Engineer: The target is a DNA-binding LytR/AlgR family response regulator from Arcicella, possibly just one domain of it: MKKLYLTKSSQIALNEILYLKSDENYTTVHTTNQERLLVARTLRVMQERINDEFTFIRISNNHVVNIHFMNGWRKEDKKLLIILEDGQELIVSRRRISDFREAIRKTPKAILLKKKQSQVKNIKTL

The starting binder is a nanobody: EVQLVESGGGLVKPGGSLRLSCAASGFTDSDDSMAWFRQAPGKEREFVSAIFRGGIRIYADSVKGRFTISRDNAKNSLYLQMNSLRAEDTAVYYCARGQIDVMRDSGKSMKYWGQGTLVTVSS

Modelled complex:
């Protein structure tokens, strides 16, 4: 099982991570059991430690999303929004839309086909 | 024997200020992570603020800009300066301490807890 080392003595399985959110100088790891882990490391450092850019996609300066917990994405007024399994919607920053589309294009189709059962509106081929 | 003792709670009007203290004794590592949690009647305990090893300070969104955590290692004390208090800040405030690199917002990873000090914000 792949794991993220949060610090030298703390780790979490990658399949327990919904998304990571930064707040300047620390990262909040949002977990599948709704508990939050507060880590005194930047989002950039945490993303580098994950080292899995096909599964964990940077969508903005403040968010890295686990694609396994994305239900889909949609467009609204030229914004691109990611829809998470818990119903939250996160905006992909404009400068990262191309990178996001490239990451989705490289995602195995078996993972993307699972999204069709999530009742997500406006799913597009990227 | 290790011990955490909170003080400084009391009754205060909305908009007022209080300063909580947590005296630590018996600990050998002065650079432990320390935190404040609170529990309002009928609610689950929630994270308020923490100071990690190395001095990084973290605040819950609900208290950012109003509360300030600080630490005095010479006195083995943790402080919480609470300004612009609101009725929803009414709770028992707990001091917690642990040798942790990661803090759970539930508090489950904190090893040592004080007994709490009551803060009541009421007009």
């Amino acid at each position: 099982m792949k794991k993220l080392y949060l610090t030298k003595s703390s780790q979490i399985a990658l399949n327990e991570i919904l998304y990571l959110k930064s707040d300047e100088n620390y990262t909040t790891v949002h977990t599948t059991n709704q508990e939050r882990l507060l880590v005194a490391r930047t989002l950039r450092v945490m993303q580098e430690r994950i080292n899995d850019e096909f599964t964990f996609i940077r969508i903005s300066n403040n968010h890295v999303v686990n694609i396994h917990f994305m239900n889909g994405w949609r467009k609204e007024d030229k914004k691109l929004l990611i829809i998470l399994e818990d119903g939250q919607e996160l905006i992909v920053s404009r400068r990262r839309i191309s990178d996001f589309r490239e990451a989705i294009r490289k995602t195995p189709k078996a993972i993307l086909l699972k999204k069709k059962q999530s009742q997500v509106k406006n799913i597009k081929t990227l | 024997e290790v011990q955490l003792v909170e003080s400084g709670g009391g009754l205060v009007k909305p908009g007022g200020s209080l300063r909580l203290s947590c005296a630590a004794s018996g600990f050998t590592d002065s650079d432990d992570s320390m935190a404040w949690f609170r529990q309002a009647p009928g609610k689950e305990r929630e994270f308020v603020s923490a100071i990690f090893r190395g001095g990084i300070r973290i605040y819950a969104d609900s208290v950012k800009g109003r509360f300030t955590i600080s630490r005095d290692n010479a006195k083995n004390s943790l402080y919480l300066q609470m300004n612009s208090l609101r009725a929803e800040d009414t709770a028992v405030y707990y001091c917690a301490r642990g040798q942790i690199d990661v803090m759970r917002d539930s508090g489950k990873s904190m090893k040592y807890w004080g007994q709490g000090t009551l803060v009541t914000v009421s007009s």

Where does it sit?

Analyst: Every structure and outcome here is computed, not measured, and numbering runs sequentially along each chain, without an antibody scheme. The site centres on the target strand from Glu35 to Val39, the loop residues Ala40 and Arg41, and neighbours including Leu6, Ser10 and Tyr26.

The binder's CDR3 loop lies along that strand, its Met103 and Asp105 making backbone hydrogen bonds with target Leu38 and Arg36, respectively. Binder Val102 rests against target Leu6, Ser10, Leu37 and Val39. From CDR2, Phe52, Ile56 and Ile58 cover a patch around target Tyr26, Leu38 and Ala40.

Engineer: What does the mutation I56A do in CDR2?

Analyst: Computed binding stays about level. Binder Ile56 lies against target Asn25 and Ala40, while the shorter alanine only grazes Ala40, so that packing seems to contribute little. The parent sequence, meaning the best design so far, keeps isoleucine.

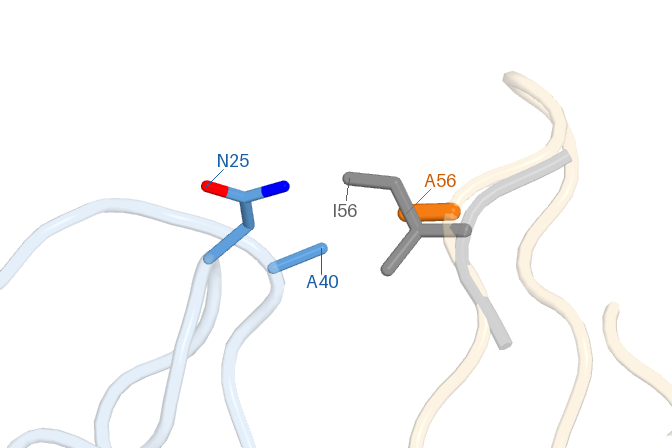
I56A is shown beside target Asn25 and Ala40, with the old side chain gray, the new one orange and target residues blue. Dashes in these pictures mark polar contacts in a single prediction; the description keeps to bonds found in a majority of the models.

Engineer: And I58N, in the same loop?

Analyst: Computed binding goes down. Binder Ile58 sits against target Tyr26 and Leu38, and the asparagine variant has no reliable placement. A polar amide is probably a poor partner for an aromatic ring and a leucine, since it gives up water for little in return. Ile58 stays.

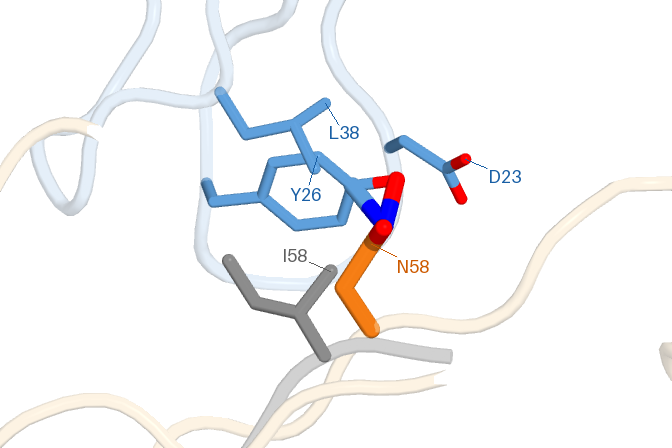
I58N is shown with target Asp23, Tyr26 and Leu38.

Engineer: How does M103F in CDR3 fare?

Analyst: It gives a predicted gain and enters the parent sequence. Both residues make a backbone hydrogen bond with target Leu38 and press against it. Nearby, binder Ser106 picks up packing with target Glu35, and binder Asp105 is no longer close to that like charge. Reduced repulsion may help, but the contacts at 103 itself don't explain the gain.

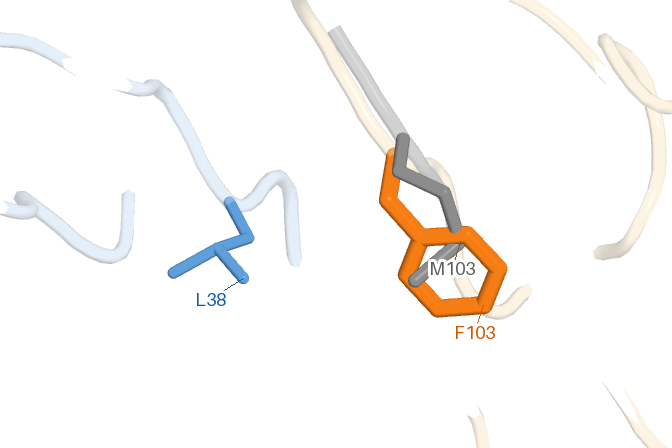
M103F is shown beside target Leu38.

Engineer: What about R104Y next door?

Analyst: Computed binding goes up, and Tyr104 is carried forward. In the parent, binder Arg104 contacts target Glu35 and Leu37, with a salt bridge to Glu35 and a hydrogen bond to Ser10. Tyrosine keeps only the packing, and its ring may suit Leu37 better.

The surroundings also shift, which could contribute. Binder Ile56, Asp101 and Lys108 gain packing with target Asn25, Ala40 and Glu35, respectively. Binder Ser106 loses its contacts with Glu35, and binder Asp105 loses a hydrogen bond to the backbone of target Arg36.

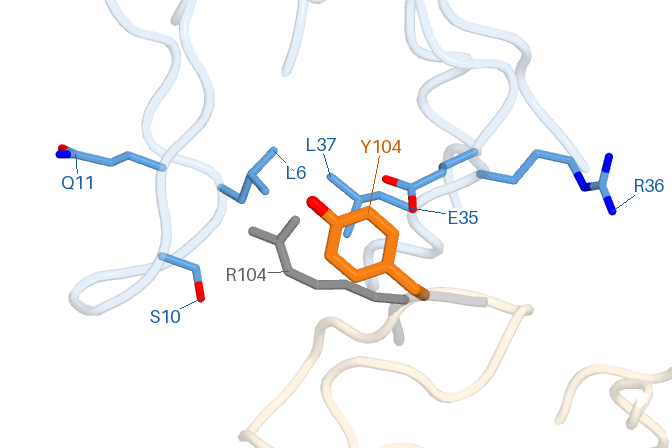
R104Y is shown among target residues including Ser10, Glu35 and Leu37.

Engineer: Further along CDR3, what happens with K108G?

Analyst: That is a large predicted loss. Binder Lys108 lies against target Glu35 and forms a salt bridge with it, whereas the glycine variant cannot be placed with confidence. With arginine gone from 104, the lysine may be an important partner for that acid. It remains in the parent.

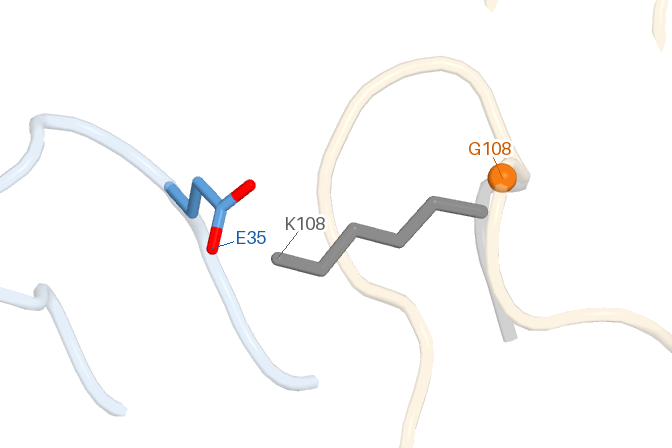
K108G is laid onto the earlier design's pose beside target Glu35.

Engineer: And D101L, earlier in that loop?

Analyst: Computed binding goes down sharply, so Asp101 stays. In the parent, this binder residue nestles against target Ala40, shares a backbone hydrogen bond with it, and forms a salt bridge with target Arg41. The leucine variant has no dependable pose. Leucine has a similar branched shape but no charge, which suggests that the pairing with Arg41 matters.

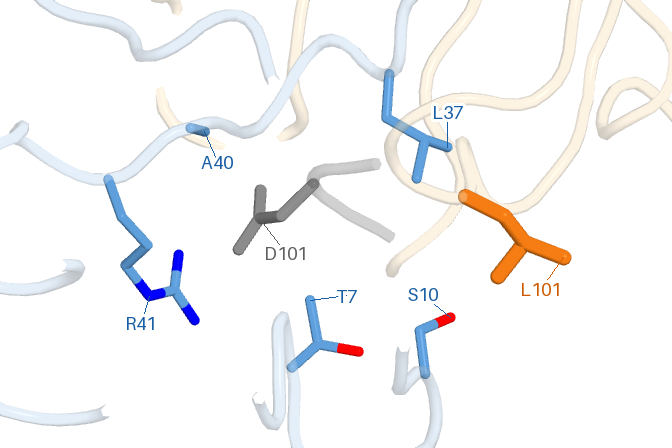
D101L is overlaid on the earlier design's pose near target Thr7, Ser10, Leu37, Ala40 and Arg41.

Engineer: What does D105Y do?

Analyst: It brings a large predicted loss and is not kept. Binder Asp105 has a backbone hydrogen bond and a salt bridge with target Arg36, and fits against both Arg36 and Leu38. With tyrosine, the binder's position is uncertain. The charge is gone, and the ring may be too bulky for this spot along the strand.

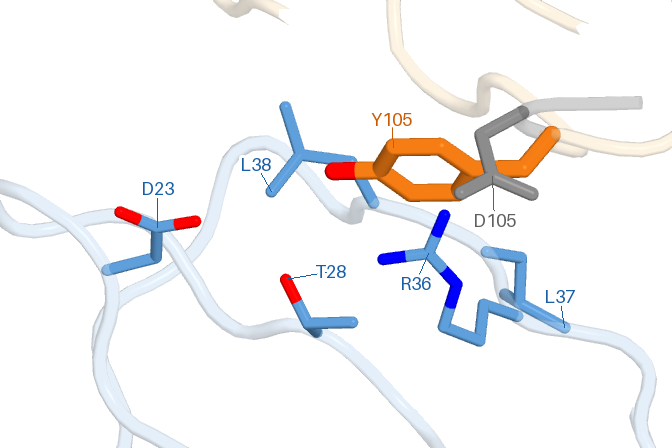
D105Y is shown with target Asp23, Thr28, Arg36, Leu37 and Leu38.

Engineer: Back in CDR2, how does I58V compare?

Analyst: Computed binding goes up, and Val58 joins the parent sequence. Valine touches target Tyr26 and Leu38 just as isoleucine does, so the contacts don't account for the difference. It remains hydrophobic and branched while being a carbon smaller, and may simply fit more comfortably.

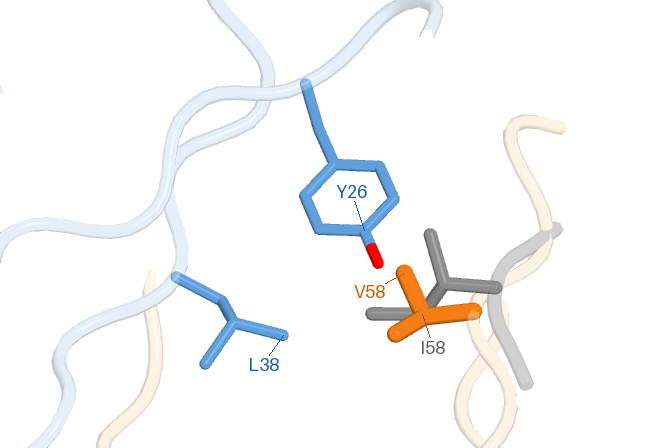
I58V is shown beside target Tyr26 and Leu38.

Engineer: What about Q99P, near the start of CDR3?

Analyst: Predicted binding is essentially unchanged. Binder Gln99 hydrogen-bonds to target Ser10, while proline makes no lasting contact with the target. That bond appears dispensable, and the loop seems to tolerate proline's restricted backbone. The parent keeps Gln99.

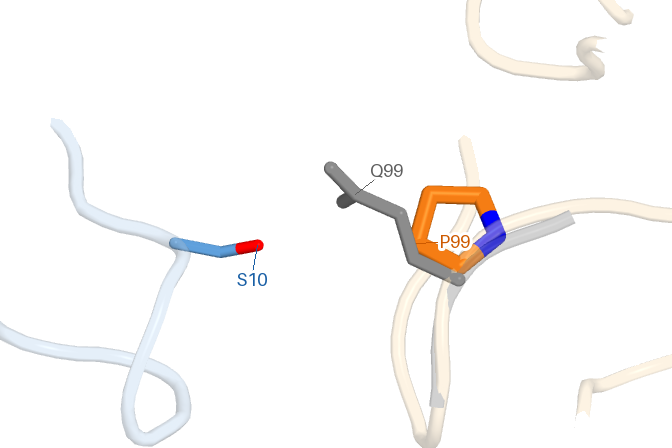
Q99P is shown beside target Ser10.

Engineer: And V58W?

Analyst: The predicted loss is large, so Val58 stays. Where valine meets target Tyr26 and Leu38, tryptophan reaches Thr28, Arg36, Leu37 and Leu38. Binder Phe52 trades target Ala40 for Tyr26, binder Ile56 trades target Asn25 for Glu24, and the hydrogen bond to target Ser10 passes from binder Gln99 to Tyr104. The big ring apparently pushes the binder into a less favorable arrangement, despite touching more of the target itself.

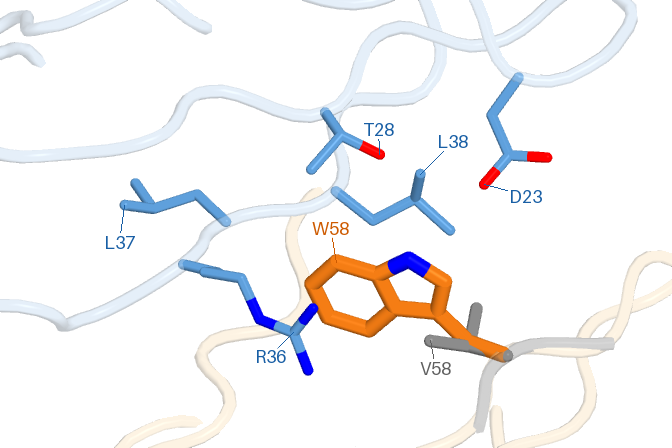
V58W is shown with the old binder laid onto the new pose, near target Asp23, Thr28, Arg36, Leu37 and Leu38.

Engineer: How does K108Y turn out?

Analyst: Computed binding goes down steeply, and lysine is retained. Binder Lys108 offers target Glu35 both packing and a salt bridge, and the tyrosine variant yields no trustworthy pose. Since tiny glycine and bulky tyrosine both fare badly, the missing positive charge is a plausible common cause.

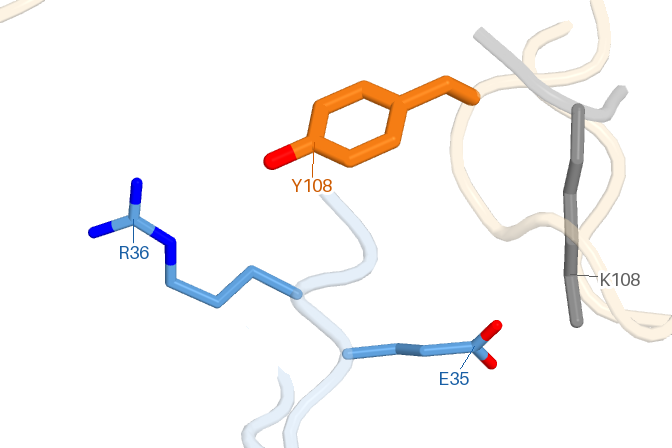
K108Y is laid onto the earlier design's pose near target Glu35 and Arg36.

Engineer: What about a variant combining D31T in CDR1 with Q99P, F103M and D105V in CDR3?

Analyst: Together they give a predicted gain, and all four pass into the parent sequence. Binder position 31 has no persistent target contact with either residue. Pro99 only brushes target Ser10, where glutamine makes a hydrogen bond. Met103, the starting residue again, keeps the backbone bond and packing with target Leu38.

Val105 gives up the salt bridge with target Arg36 but preserves the backbone bond and the packing with Arg36 and Leu38. Binder Ile56 also gains contact with target Ala40. Valine favors an extended backbone, which could suit this pairing, but no single mutation can take the credit.

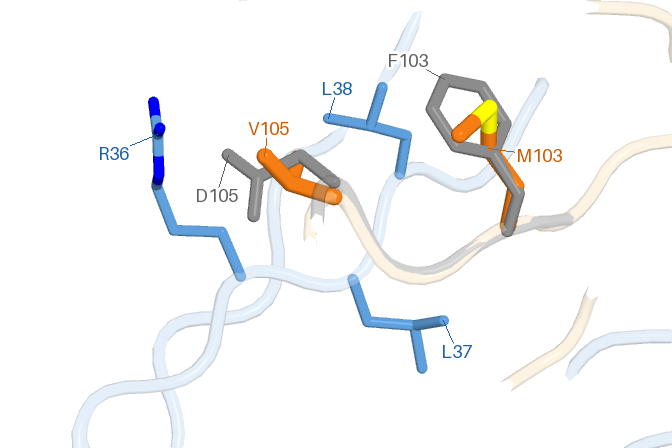
D105V and F103M are shown along target Arg36, Leu37 and Leu38.

Engineer: What does D101E do on that background?

Analyst: It produces a large predicted loss and is set aside. Like binder Asp101, glutamate makes the backbone bond with target Ala40 and the salt bridge with Arg41, but it loses the packing against both. Binder Lys108 also loses its packing with target Glu35, although binder Arg53 is no longer near the like charge of target Arg41. Charge alone seems insufficient, and the extra methylene probably spoils a close fit.

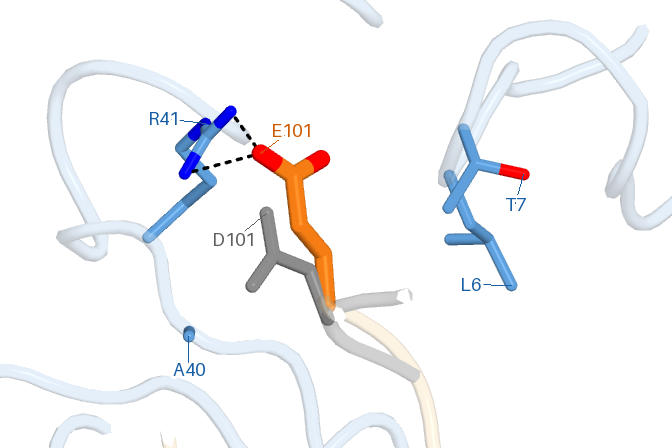
D101E is shown with target Leu6, Thr7, Ala40 and Arg41.

Engineer: And D101Q?

Analyst: Computed binding goes down by a wide margin, leaving the parent as it is. Aspartate's hold on target Ala40 and Arg41 gives way to an uncertain pose. Glutamine has glutamate's length without its charge, so it probably misses on both fit and attraction.

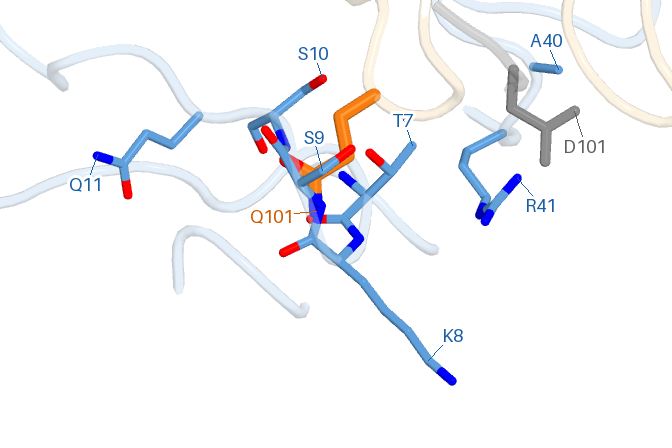
D101Q is overlaid on the earlier design's pose near target Thr7 through Gln11, Ala40 and Arg41.

Engineer: What about D101W?

Analyst: This is also a large predicted loss, and Asp101 remains. The variant cannot be positioned reliably, so its contacts are unknown. Tryptophan cannot replace the salt bridge with target Arg41, and it likely crowds the space beside target Ala40.

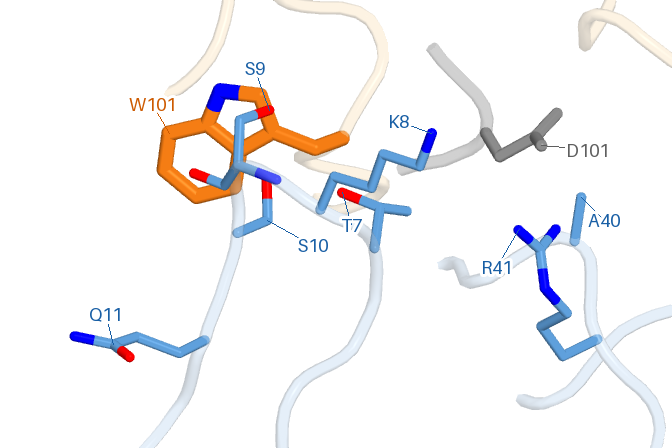
D101W is laid onto the earlier design's pose near target Thr7 through Gln11, Ala40 and Arg41.

Engineer: How does V105W fare?

Analyst: Computed binding goes down a long way, so valine is kept. Tryptophan retains valine's backbone bond with target Arg36 and its packing with Arg36 and Leu38. Elsewhere, however, binder Ile56 loses target Tyr26 and binder Val58 loses target Leu38. Binder Asp61 also approaches the like charge of target Asp23, while binder Arg53 leaves that of target Arg41. As with tyrosine here, bulk is the likely problem, in this case seeming to displace CDR2.

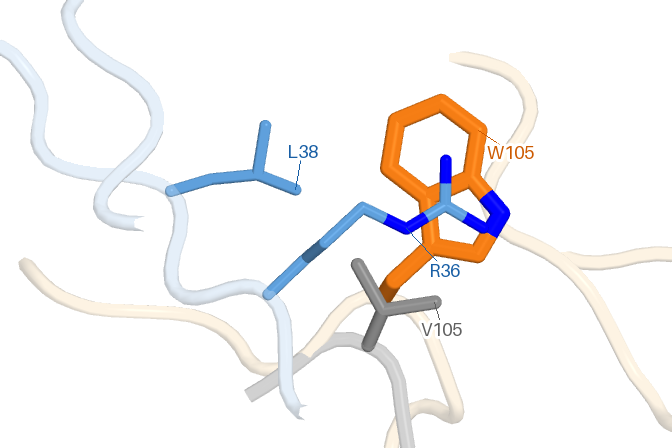
V105W is shown beside target Arg36 and Leu38.

Engineer: Which design is best overall?

Analyst: The predictions favor this sequence: EVQLVESGGGLVKPGGSLRLSCAASGFTDSTDSMAWFRQAPGKEREFVSAIFRGGIRVYADSVKGRFTISRDNAKNSLYLQMNSLRAEDTAVYYCARGPIDVMYVSGKSMKYWGQGTLVTVSS

It differs from the start by D31T, I58V, Q99P, R104Y and D105V. Its computed binding is far better, and its interface is modelled with confidence.

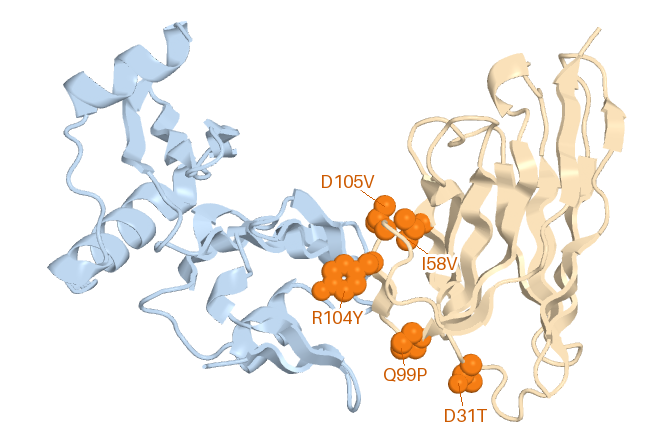
The whole final complex is shown with the target pale blue, the binder pale orange and the side chains that differ from the start as orange spheres.

Engineer: So what does this target want from a binder?

Analyst: The predictions favor a CDR3 whose positions 101, 103 and 105 pair through their backbone with target Ala40, Leu38 and Arg36. Charges flank that stretch: a short, acidic Asp101 for target Arg41, and a positive Lys108 for target Glu35. Between them, the binder does well with methionine or phenylalanine at 103, tyrosine at 104 against target Leu37, and a compact residue at 105, though valine's support comes only from a combined variant. In CDR2, a small hydrophobic side chain at 58 suits target Tyr26 and Leu38. Binder Phe52 and Val102 add hydrophobic contact but are never varied, while 56 and 99 tolerate the substitutions tried.

The predictions argue against large aromatics at 58 or 105, a polar amide at 58, removing the charge at 108, and replacing Asp101, even with glutamate.